# A nanobody against ribosome modulation factor

The starting design is a 122-residue nanobody that sits against a largely helical surface of ribosome modulation factor from Saccharospirillaceae. All structures and binding outcomes here are computed predictions, and none comes from an experiment.

Target: MSETEWTLDTLNKAYQQGYMTGLAGKPNEECPYRHDVLKAAWEAGWDDGSGQSRKGSKERKKLRLA

Starting design: QVQLQESGGGLVQAGDSLRLSCTTSGSISSLRAVGWFRQAPGEEREFGASIKSNGRTIYADSVKGRFTISRDNAKNTVYLQMNSLKAEDTAVYYCAAARSWLNAILKEFDYWGQGTQVTVSS

Here is the predicted structure of the unmutated complex.
Amino acid sequence: MSETEWTLDTLNKAYQQGYMTGLAGKPNEECPYRHDVLKAAWEAGWDDGSGQSRKGSKERKKLRLA
Amino acid sequence: QVQLQESGGGLVQAGDSLRLSCTTSGSISSLRAVGWFRQAPGEEREFGASIKSNGRTIYADSVKGRFTISRDNAKNTVYLQMNSLKAEDTAVYYCAAARSWLNAILKEFDYWGQGTQVTVSS
Repeated sequence: MSETEWTLDTLNKAYQQGYMTGLAGKPNEECPYRHDVLKAAWEAGWDDGSGQSRKGSKERKKLRLA
Repeated sequence: QVQLQESGGGLVQAGDSLRLSCTTSGSISSLRAVGWFRQAPGEEREFGASIKSNGRTIYADSVKGRFTISRDNAKNTVYLQMNSLKAEDTAVYYCAAARSWLNAILKEFDYWGQGTQVTVSS
């Protein structure tokens, strides 16, 4: 794995971008990265953001008929 | 603390299949990745395969197409199905896990099992 293709800062930024996309309910095919490591970081964020969105949806299931 | 316990190793013939299991203490869903490394005598430990919490799998080129990693969250278990085994697959197979997403991506796993021997006779 080449460390020159990423930094901890760029991994964290990719994660955050993925998190916000997942939180908004958008599909993971919106990932802008092709590099495997950056893509993996984005997808990790997307998973977490999507999970957080599903938590909010569980709370709203009781009220979603309004 | 996460504890990992491998099982399913043994002596088999070239061409055979073998399924390894790795059971985790506590919930496997709290782990970002669980995977398998292997170490042949006199060689460095090498990555074999991993499965992330999102279900994505990664395989080393040497095993791609022959090995399949999967998991069962209800049993807190990760499986490595090894098909078309070759003498060169002879190694101690270690289950390993990462709790953080960063360590999973970098394959810098924090938790390791004791290892299980797989021997493939020609």

Numbering runs sequentially along each chain, without an antibody scheme. The binder's CDR1 and CDR2 loops supply the polar contacts: Arg32 forms a salt bridge with target Asp48, Asn54 hydrogen-bonds to target Asp47, and Arg56 pairs with target Glu43. Its CDR3 loop supplies hydrophobic contacts through Trp101, Leu102, Ile105 and Leu106.

Each step makes one or more replacements in the current lead, the best binder design so far.

## The charged contacts and the CDR3 tryptophan

Step 1. Binder Arg32 and Arg56 pair with target Asp48 and Glu43, while binder Ile105 rests on target Ala40 and Ala41. Does Arg32→Glu/Arg56→Asn/Ile105→Val improve binding?

Prediction: No, computed binding is far worse, and no reliable pose emerges. Removing two positive partners of an acidic surface is a likely cause, though the three effects cannot be separated.

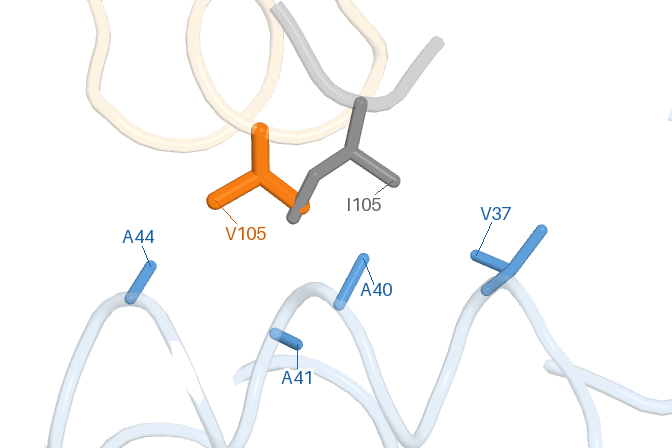
Ile105→Val, with the old side chain in gray, the new one in orange, and target Val37, Ala40, Ala41 and Ala44 in blue. The close-ups each come from a single predicted structure, whose polar contacts are dashed; the discussion ignores those that don't recur across predictions.

Step 2. Binder Lys52 only grazes target Ala40. Does Lys52→Met retain, exceed or fall short of the current lead's binding?

Prediction: It falls far short in modelled binding, with no dependable placement. So slight a contact does not explain the loss.

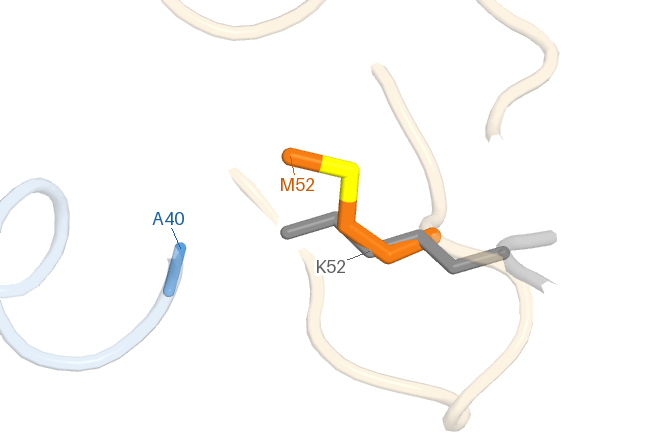
Lys52→Met beside target Ala40.

Step 3. Binder Trp101 spans target Leu11, Asn12, Tyr15, Ala41 and Ala44. Does Trp101→Arg weaken or strengthen the grip?

Prediction: It greatly weakens the predicted grip and leaves the pose uncertain. A charged side chain is probably costly to bury against this mostly nonpolar patch.

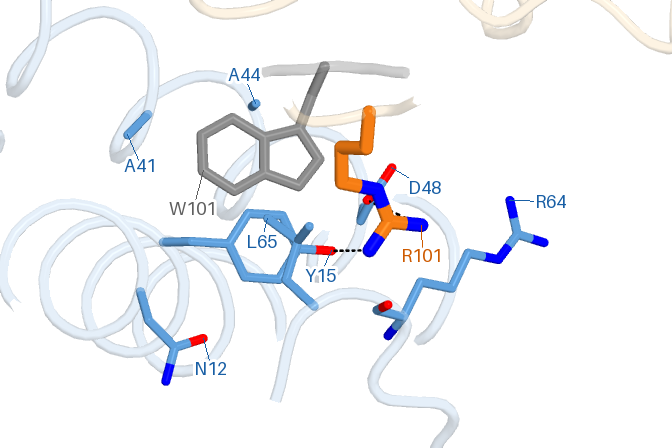
Trp101→Arg with target residues including Asn12, Tyr15, Ala41, Ala44 and Asp48.

Step 4. Binder Arg32 forms the salt bridge to target Asp48. Does Arg32→Leu make a weaker binder?

Prediction: Yes, a much weaker one is expected, with no clear pose. Leucine cannot pair with a carboxylate, so the starting arrangement may depend on this bridge. The starting design remains the current lead.

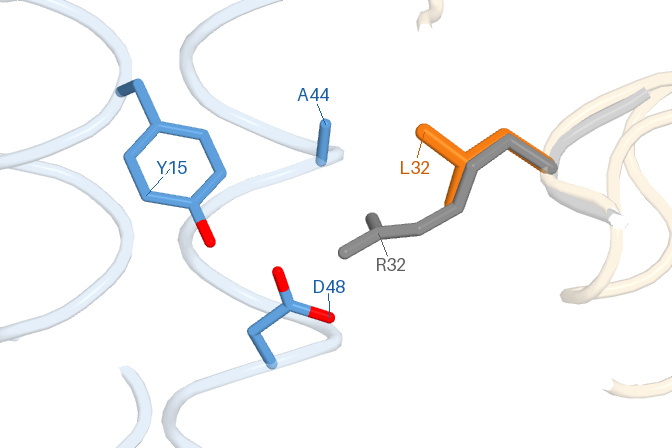
Arg32→Leu laid onto the earlier pose, near target Tyr15, Ala44 and Asp48.

## CDR2 and CDR3 along the target helices

Step 5. Binder Lys52 brushes target Ala40, binder Ile58 has no steady contact, and binder Trp101 covers the patch around target Tyr15 and Ala44. Is it true that Lys52→Met/Ile58→Leu/Trp101→Val binds more poorly than the current lead?

Prediction: No, it is predicted to bind more strongly and becomes the current lead. The pose shifts. Leu58 meets target Asp36 and Val37, Val101 touches target Ala44, and Met52 has no steady partner. Binder Asn54 moves its hydrogen bond from target Asp47 to Glu43, binder Arg56 gains contact with target Lys39 and Ala40, and binder Leu102 leaves target Leu8.

The smaller side chain at 101 may let the binder settle differently, but no single replacement can take the credit. Lys52→Met, damaging alone, is carried forward in this company.

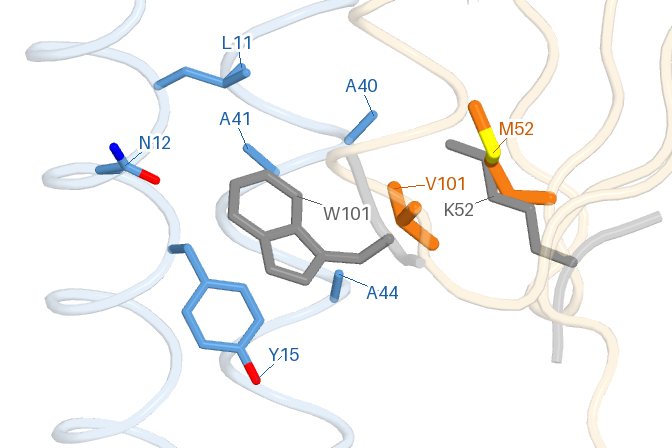
Trp101→Val and Lys52→Met with target Leu11, Asn12, Tyr15, Ala40, Ala41 and Ala44.

Step 6. Binder Asn54 now hydrogen-bonds to target Glu43. Might Asn54→His make this a weaker binder?

Prediction: Yes, computed binding is far weaker. His54 keeps the hydrogen bond and presses against target Glu43 and Ala44, while binder Leu58 loses target Val37. That loss may matter more than the added packing, though the contacts hardly explain so large a drop.

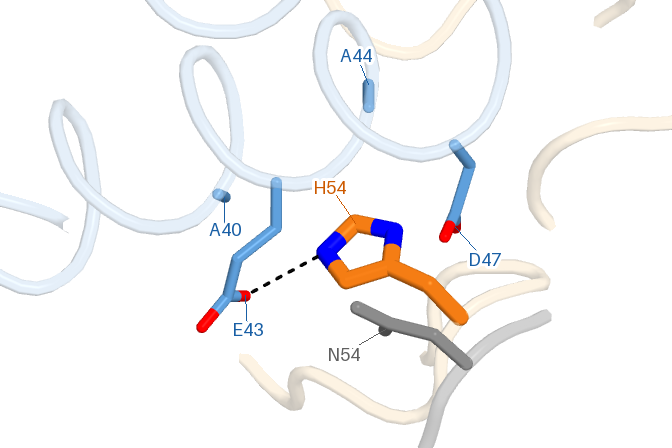
Asn54→His near target Ala40, Glu43, Ala44 and Asp47.

Step 7. Binder Leu58 touches target Asp36 and Val37; binder Leu102 touches target Leu11, Tyr15 and Ala41; and binder Ile105 sits among target Trp6, Leu11, Val37, Ala40 and Ala41. Does Leu58→Glu/Leu102→Pro/Ile105→Met improve binding?

Prediction: No, modelled binding is much worse, and the binder cannot be placed reliably. Glutamate may be repelled by target Asp36, and proline may distort CDR3, but neither is tested alone.

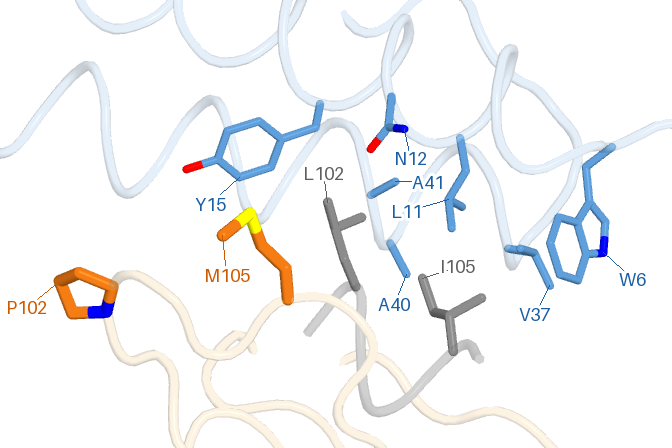
Ile105→Met and Leu102→Pro overlaid on the earlier pose, with target residues including Trp6, Leu11, Tyr15 and Val37.

Step 8. Binder Arg56 pairs with target Glu43 and lies along target Ala40 and the like-charged Lys39. Binder Leu58 covers target Asp36 and Val37, and binder Leu102 covers target Leu11, Tyr15 and Ala41. Does Arg56→Val/Leu58→Ile/Leu102→Glu retain, exceed or fall short of the current lead's binding?

Prediction: It is expected to fall far short, and no convincing pose appears. A lost salt bridge and a charge placed on a nonpolar patch could both contribute.

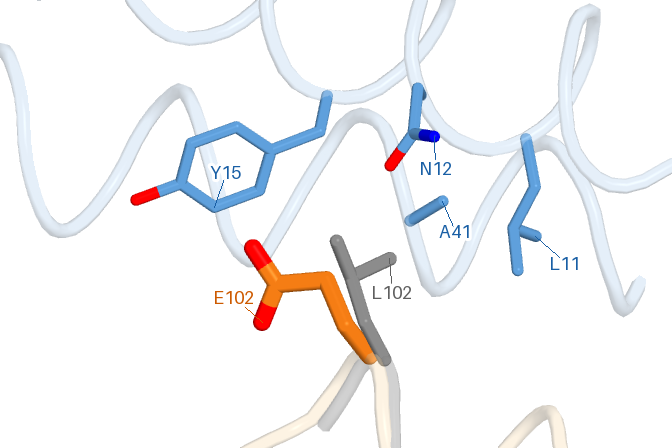
Leu102→Glu laid onto the earlier pose, beside target Leu11, Asn12, Tyr15 and Ala41.

Step 9. Binder Ile105 nestles among target Trp6, Leu11, Val37, Ala40 and Ala41. Does Ile105→Trp weaken or strengthen the grip?

Prediction: It sharply weakens the computed grip, leaving no trustworthy pose. The indole ring is hydrophobic but probably too large for this space.

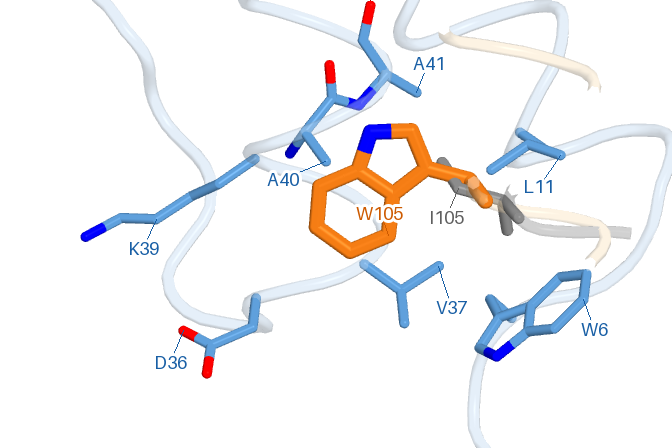
Ile105→Trp overlaid on the earlier pose, among target residues including Trp6, Leu11, Val37, Ala40 and Ala41.

Step 10. Binder Leu58 lies against target Asp36 and Val37. Does Leu58→Val make a weaker binder?

Prediction: Yes, predicted binding is much weaker, and the pose is unresolved. Valine is shorter and branches nearer the backbone, so it may lack leucine's reach. The similarly branched isoleucine makes no steady contact in the starting design.

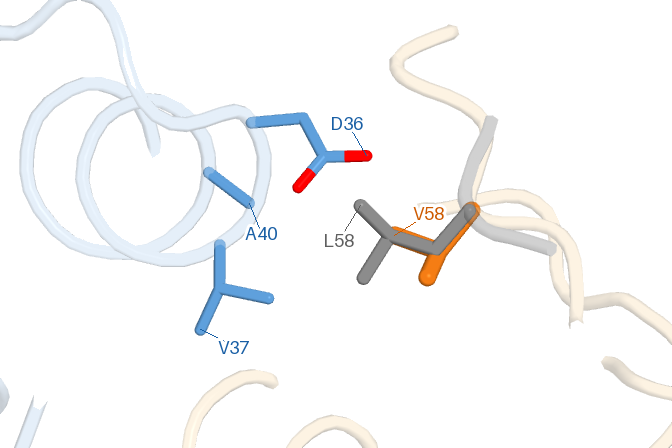
Leu58→Val beside target Asp36, Val37 and Ala40.

Step 11. Binder Val101 touches target Ala44; binder Leu102 touches target Leu11, Tyr15 and Ala41; and binder Leu106 touches target Trp6, Leu8 and Leu11. Is it true that Val101→Met/Leu102→Val/Leu106→Met binds more poorly than the current lead?

Prediction: Yes, modelled binding is far poorer, with no settled placement. All three positions stay hydrophobic, which suggests that shape matters too. The design from step 5 remains the current lead.

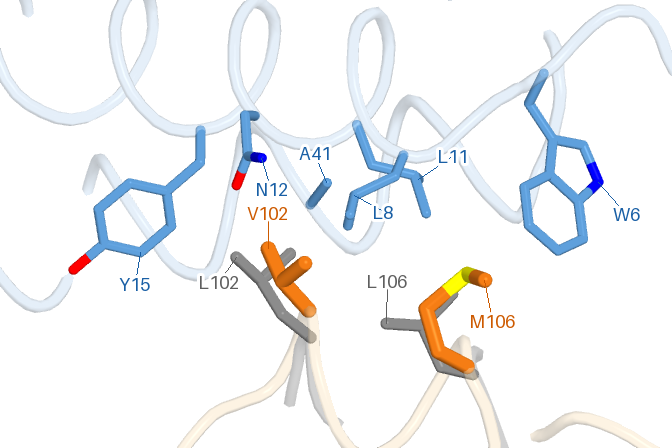
Leu106→Met and Leu102→Val with target Trp6, Leu8, Leu11, Asn12, Tyr15 and Ala41.

## The acidic edge and the hydrophobic centre

Step 12. Binder Asn54 donates a hydrogen bond to target Glu43. Might Asn54→Thr make this a weaker binder?

Prediction: It is in fact predicted to be stronger, and it becomes the current lead. Thr54 rests against target Glu43 without the hydrogen bond. That bond may be worth little in competition with water, but the contacts do not account for the gain.

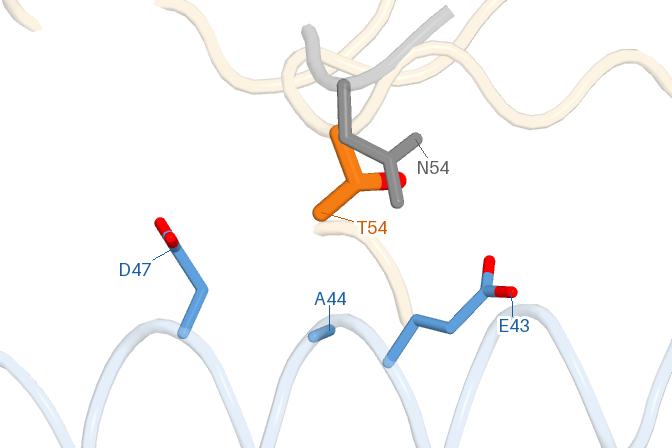
Asn54→Thr near target Glu43, Ala44 and Asp47.

Step 13. Binder Ile105 still contacts target Trp6, Leu11, Val37, Ala40 and Ala41. Does Ile105→Leu improve binding?

Prediction: Yes, computed binding goes up, and this variant becomes the current lead. Leu105 keeps all those partners except target Trp6. Binder Leu102 gains target Leu8 and Asn12, and binder Leu106 gains target Thr7, while binder Thr54 eases away from target Glu43. Moving the branch point at constant size probably lets the neighbouring CDR3 residues fit more closely.

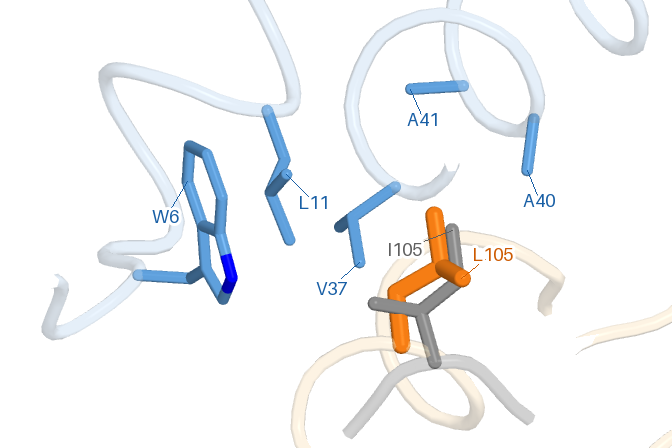
Ile105→Leu among target Trp6, Leu11, Val37, Ala40 and Ala41.

Step 14. Binder Thr54 now only skims target Glu43, Ala44 and Asp47. Does Thr54→Tyr retain, exceed or fall short of the current lead's binding?

Prediction: It retains about the same predicted binding, so Thr54 stays. Tyr54 lies against all three residues and hydrogen-bonds to the backbone of target Ala40, and binder Arg32 regains its bridge to target Asp48. The cost of stripping water from polar groups may offset these contacts. Since tyrosine fits here, bulk alone is unlikely to explain the histidine result.

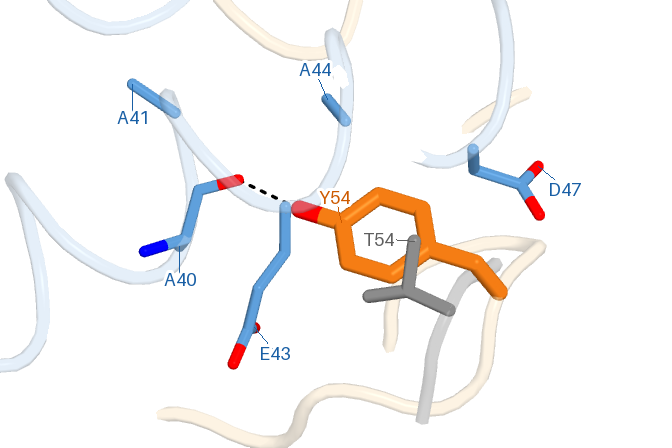
Thr54→Tyr with target Ala40, Ala41, Glu43, Ala44 and Asp47.

## CDR1 and the patch around target Tyr15

Step 15. Binder Ala33 has no steady contact, binder Met52 grazes target Ala40, and binder Val101 touches target Ala44. Does Ala33→Gly/Met52→Phe/Val101→Trp weaken or strengthen the grip?

Prediction: It weakens the modelled grip. Phe52 meets target Ala40, and Trp101 covers target Leu11, Tyr15, Ala41 and Ala44. Binder Arg32 and Thr54 regain target Asp48 and Glu43, respectively. However, binder Leu102 loses target Asn12 and Tyr15, and binder Leu106 loses target Thr7. Tryptophan may compete with its neighbour for the same surface, or glycine may loosen CDR1; this step cannot separate the effects.

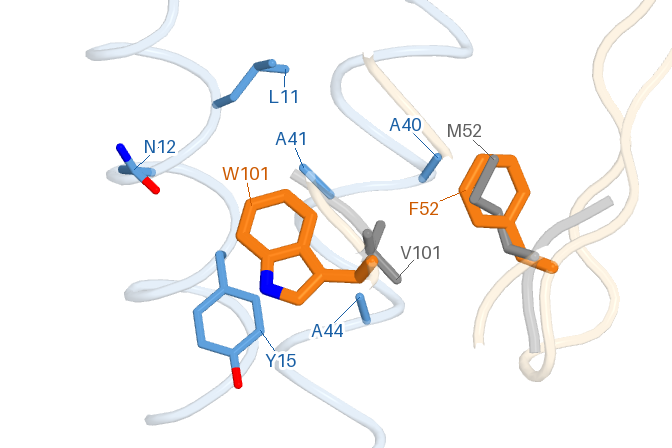
Val101→Trp and Met52→Phe with target Leu11, Asn12, Tyr15, Ala40, Ala41 and Ala44.

Step 16. Binder Leu102 contacts target Leu8, Leu11, Asn12 and Tyr15. Does Leu102→Val make a weaker binder?

Prediction: No, expected binding is essentially unchanged, and Leu102 stays. Val102 keeps target Leu11 and Tyr15, apparently the important partners, and binder Thr54 regains target Glu43. This hints that the loss in step 11 involves the methionines, although the background differs.

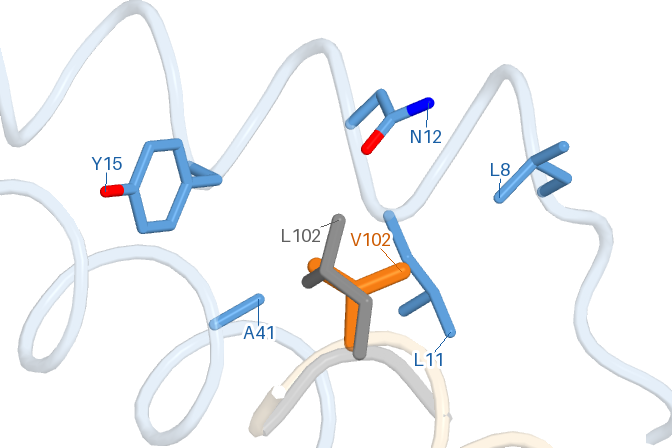
Leu102→Val beside target Leu8, Leu11, Asn12, Tyr15 and Ala41.

Step 17. Binder Val34 makes no steady contact with the target. Is it true that Val34→Met binds more poorly than the current lead?

Prediction: No, computed binding is comparable, and Val34 stays. Binder Thr54 picks up target Glu43, but Met34 itself has no steady partner, which probably explains why so little changes.

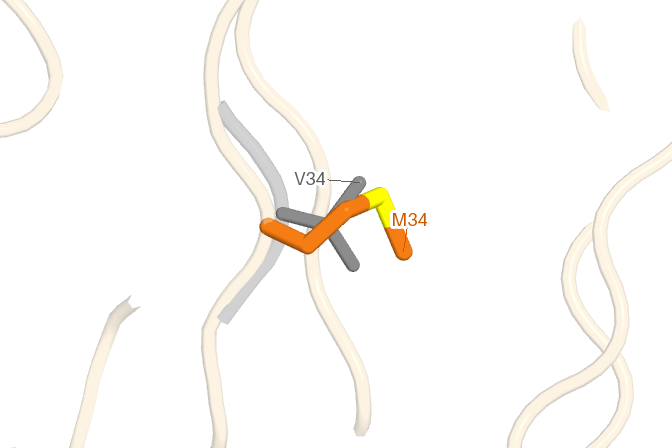
Val34→Met, with no target residue close enough to be drawn.

## The whole interface

The best design overall comes from step 13 and carries Lys52→Met/Asn54→Thr/Ile58→Leu/Trp101→Val/Ile105→Leu. It is predicted to bind far better than the starting design, and its interface is modelled with confidence.

Final design: QVQLQESGGGLVQAGDSLRLSCTTSGSISSLRAVGWFRQAPGEEREFGASIMSTGRTLYADSVKGRFTISRDNAKNTVYLQMNSLKAEDTAVYYCAAARSVLNALLKEFDYWGQGTQVTVSS

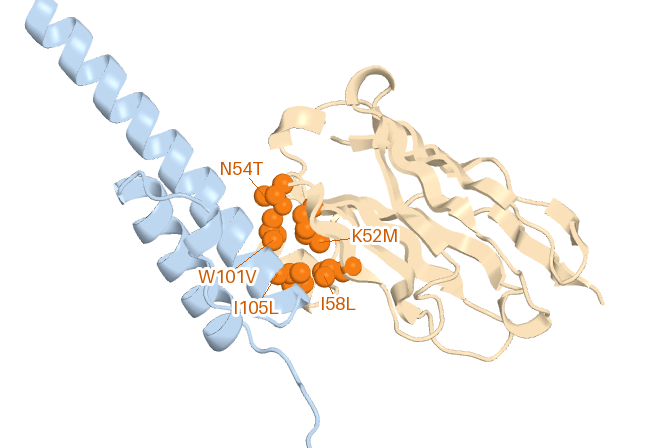
The final complex, with the target in pale blue, the binder in pale orange and the side chains that differ from the start as orange spheres.

The predictions favor moderately sized aliphatic side chains in the binder's CDR3. Leu105 fits against target Leu11, Val37, Ala40 and Ala41, Leu106 covers target Trp6, Thr7, Leu8 and Leu11, and Val101 meets target Ala44. Either leucine or valine at binder position 102 serves target Leu11 and Tyr15. In CDR2, the favored design has Leu58 reaching target Asp36 and Val37, and Arg56 pairing with target Glu43. Binder position 54 does about equally well with threonine or tyrosine.

The predictions disfavor tryptophan at binder position 105, valine at 58 and histidine at 54, as well as combinations that put glutamate at 58 or 102. In the starting pose, they also disfavor arginine at 101, losing Arg32, or introducing Met52 alone. Overall, they favor a hydrophobic surface shaped to fit these helices, and extra contacts do not by themselves improve predicted binding.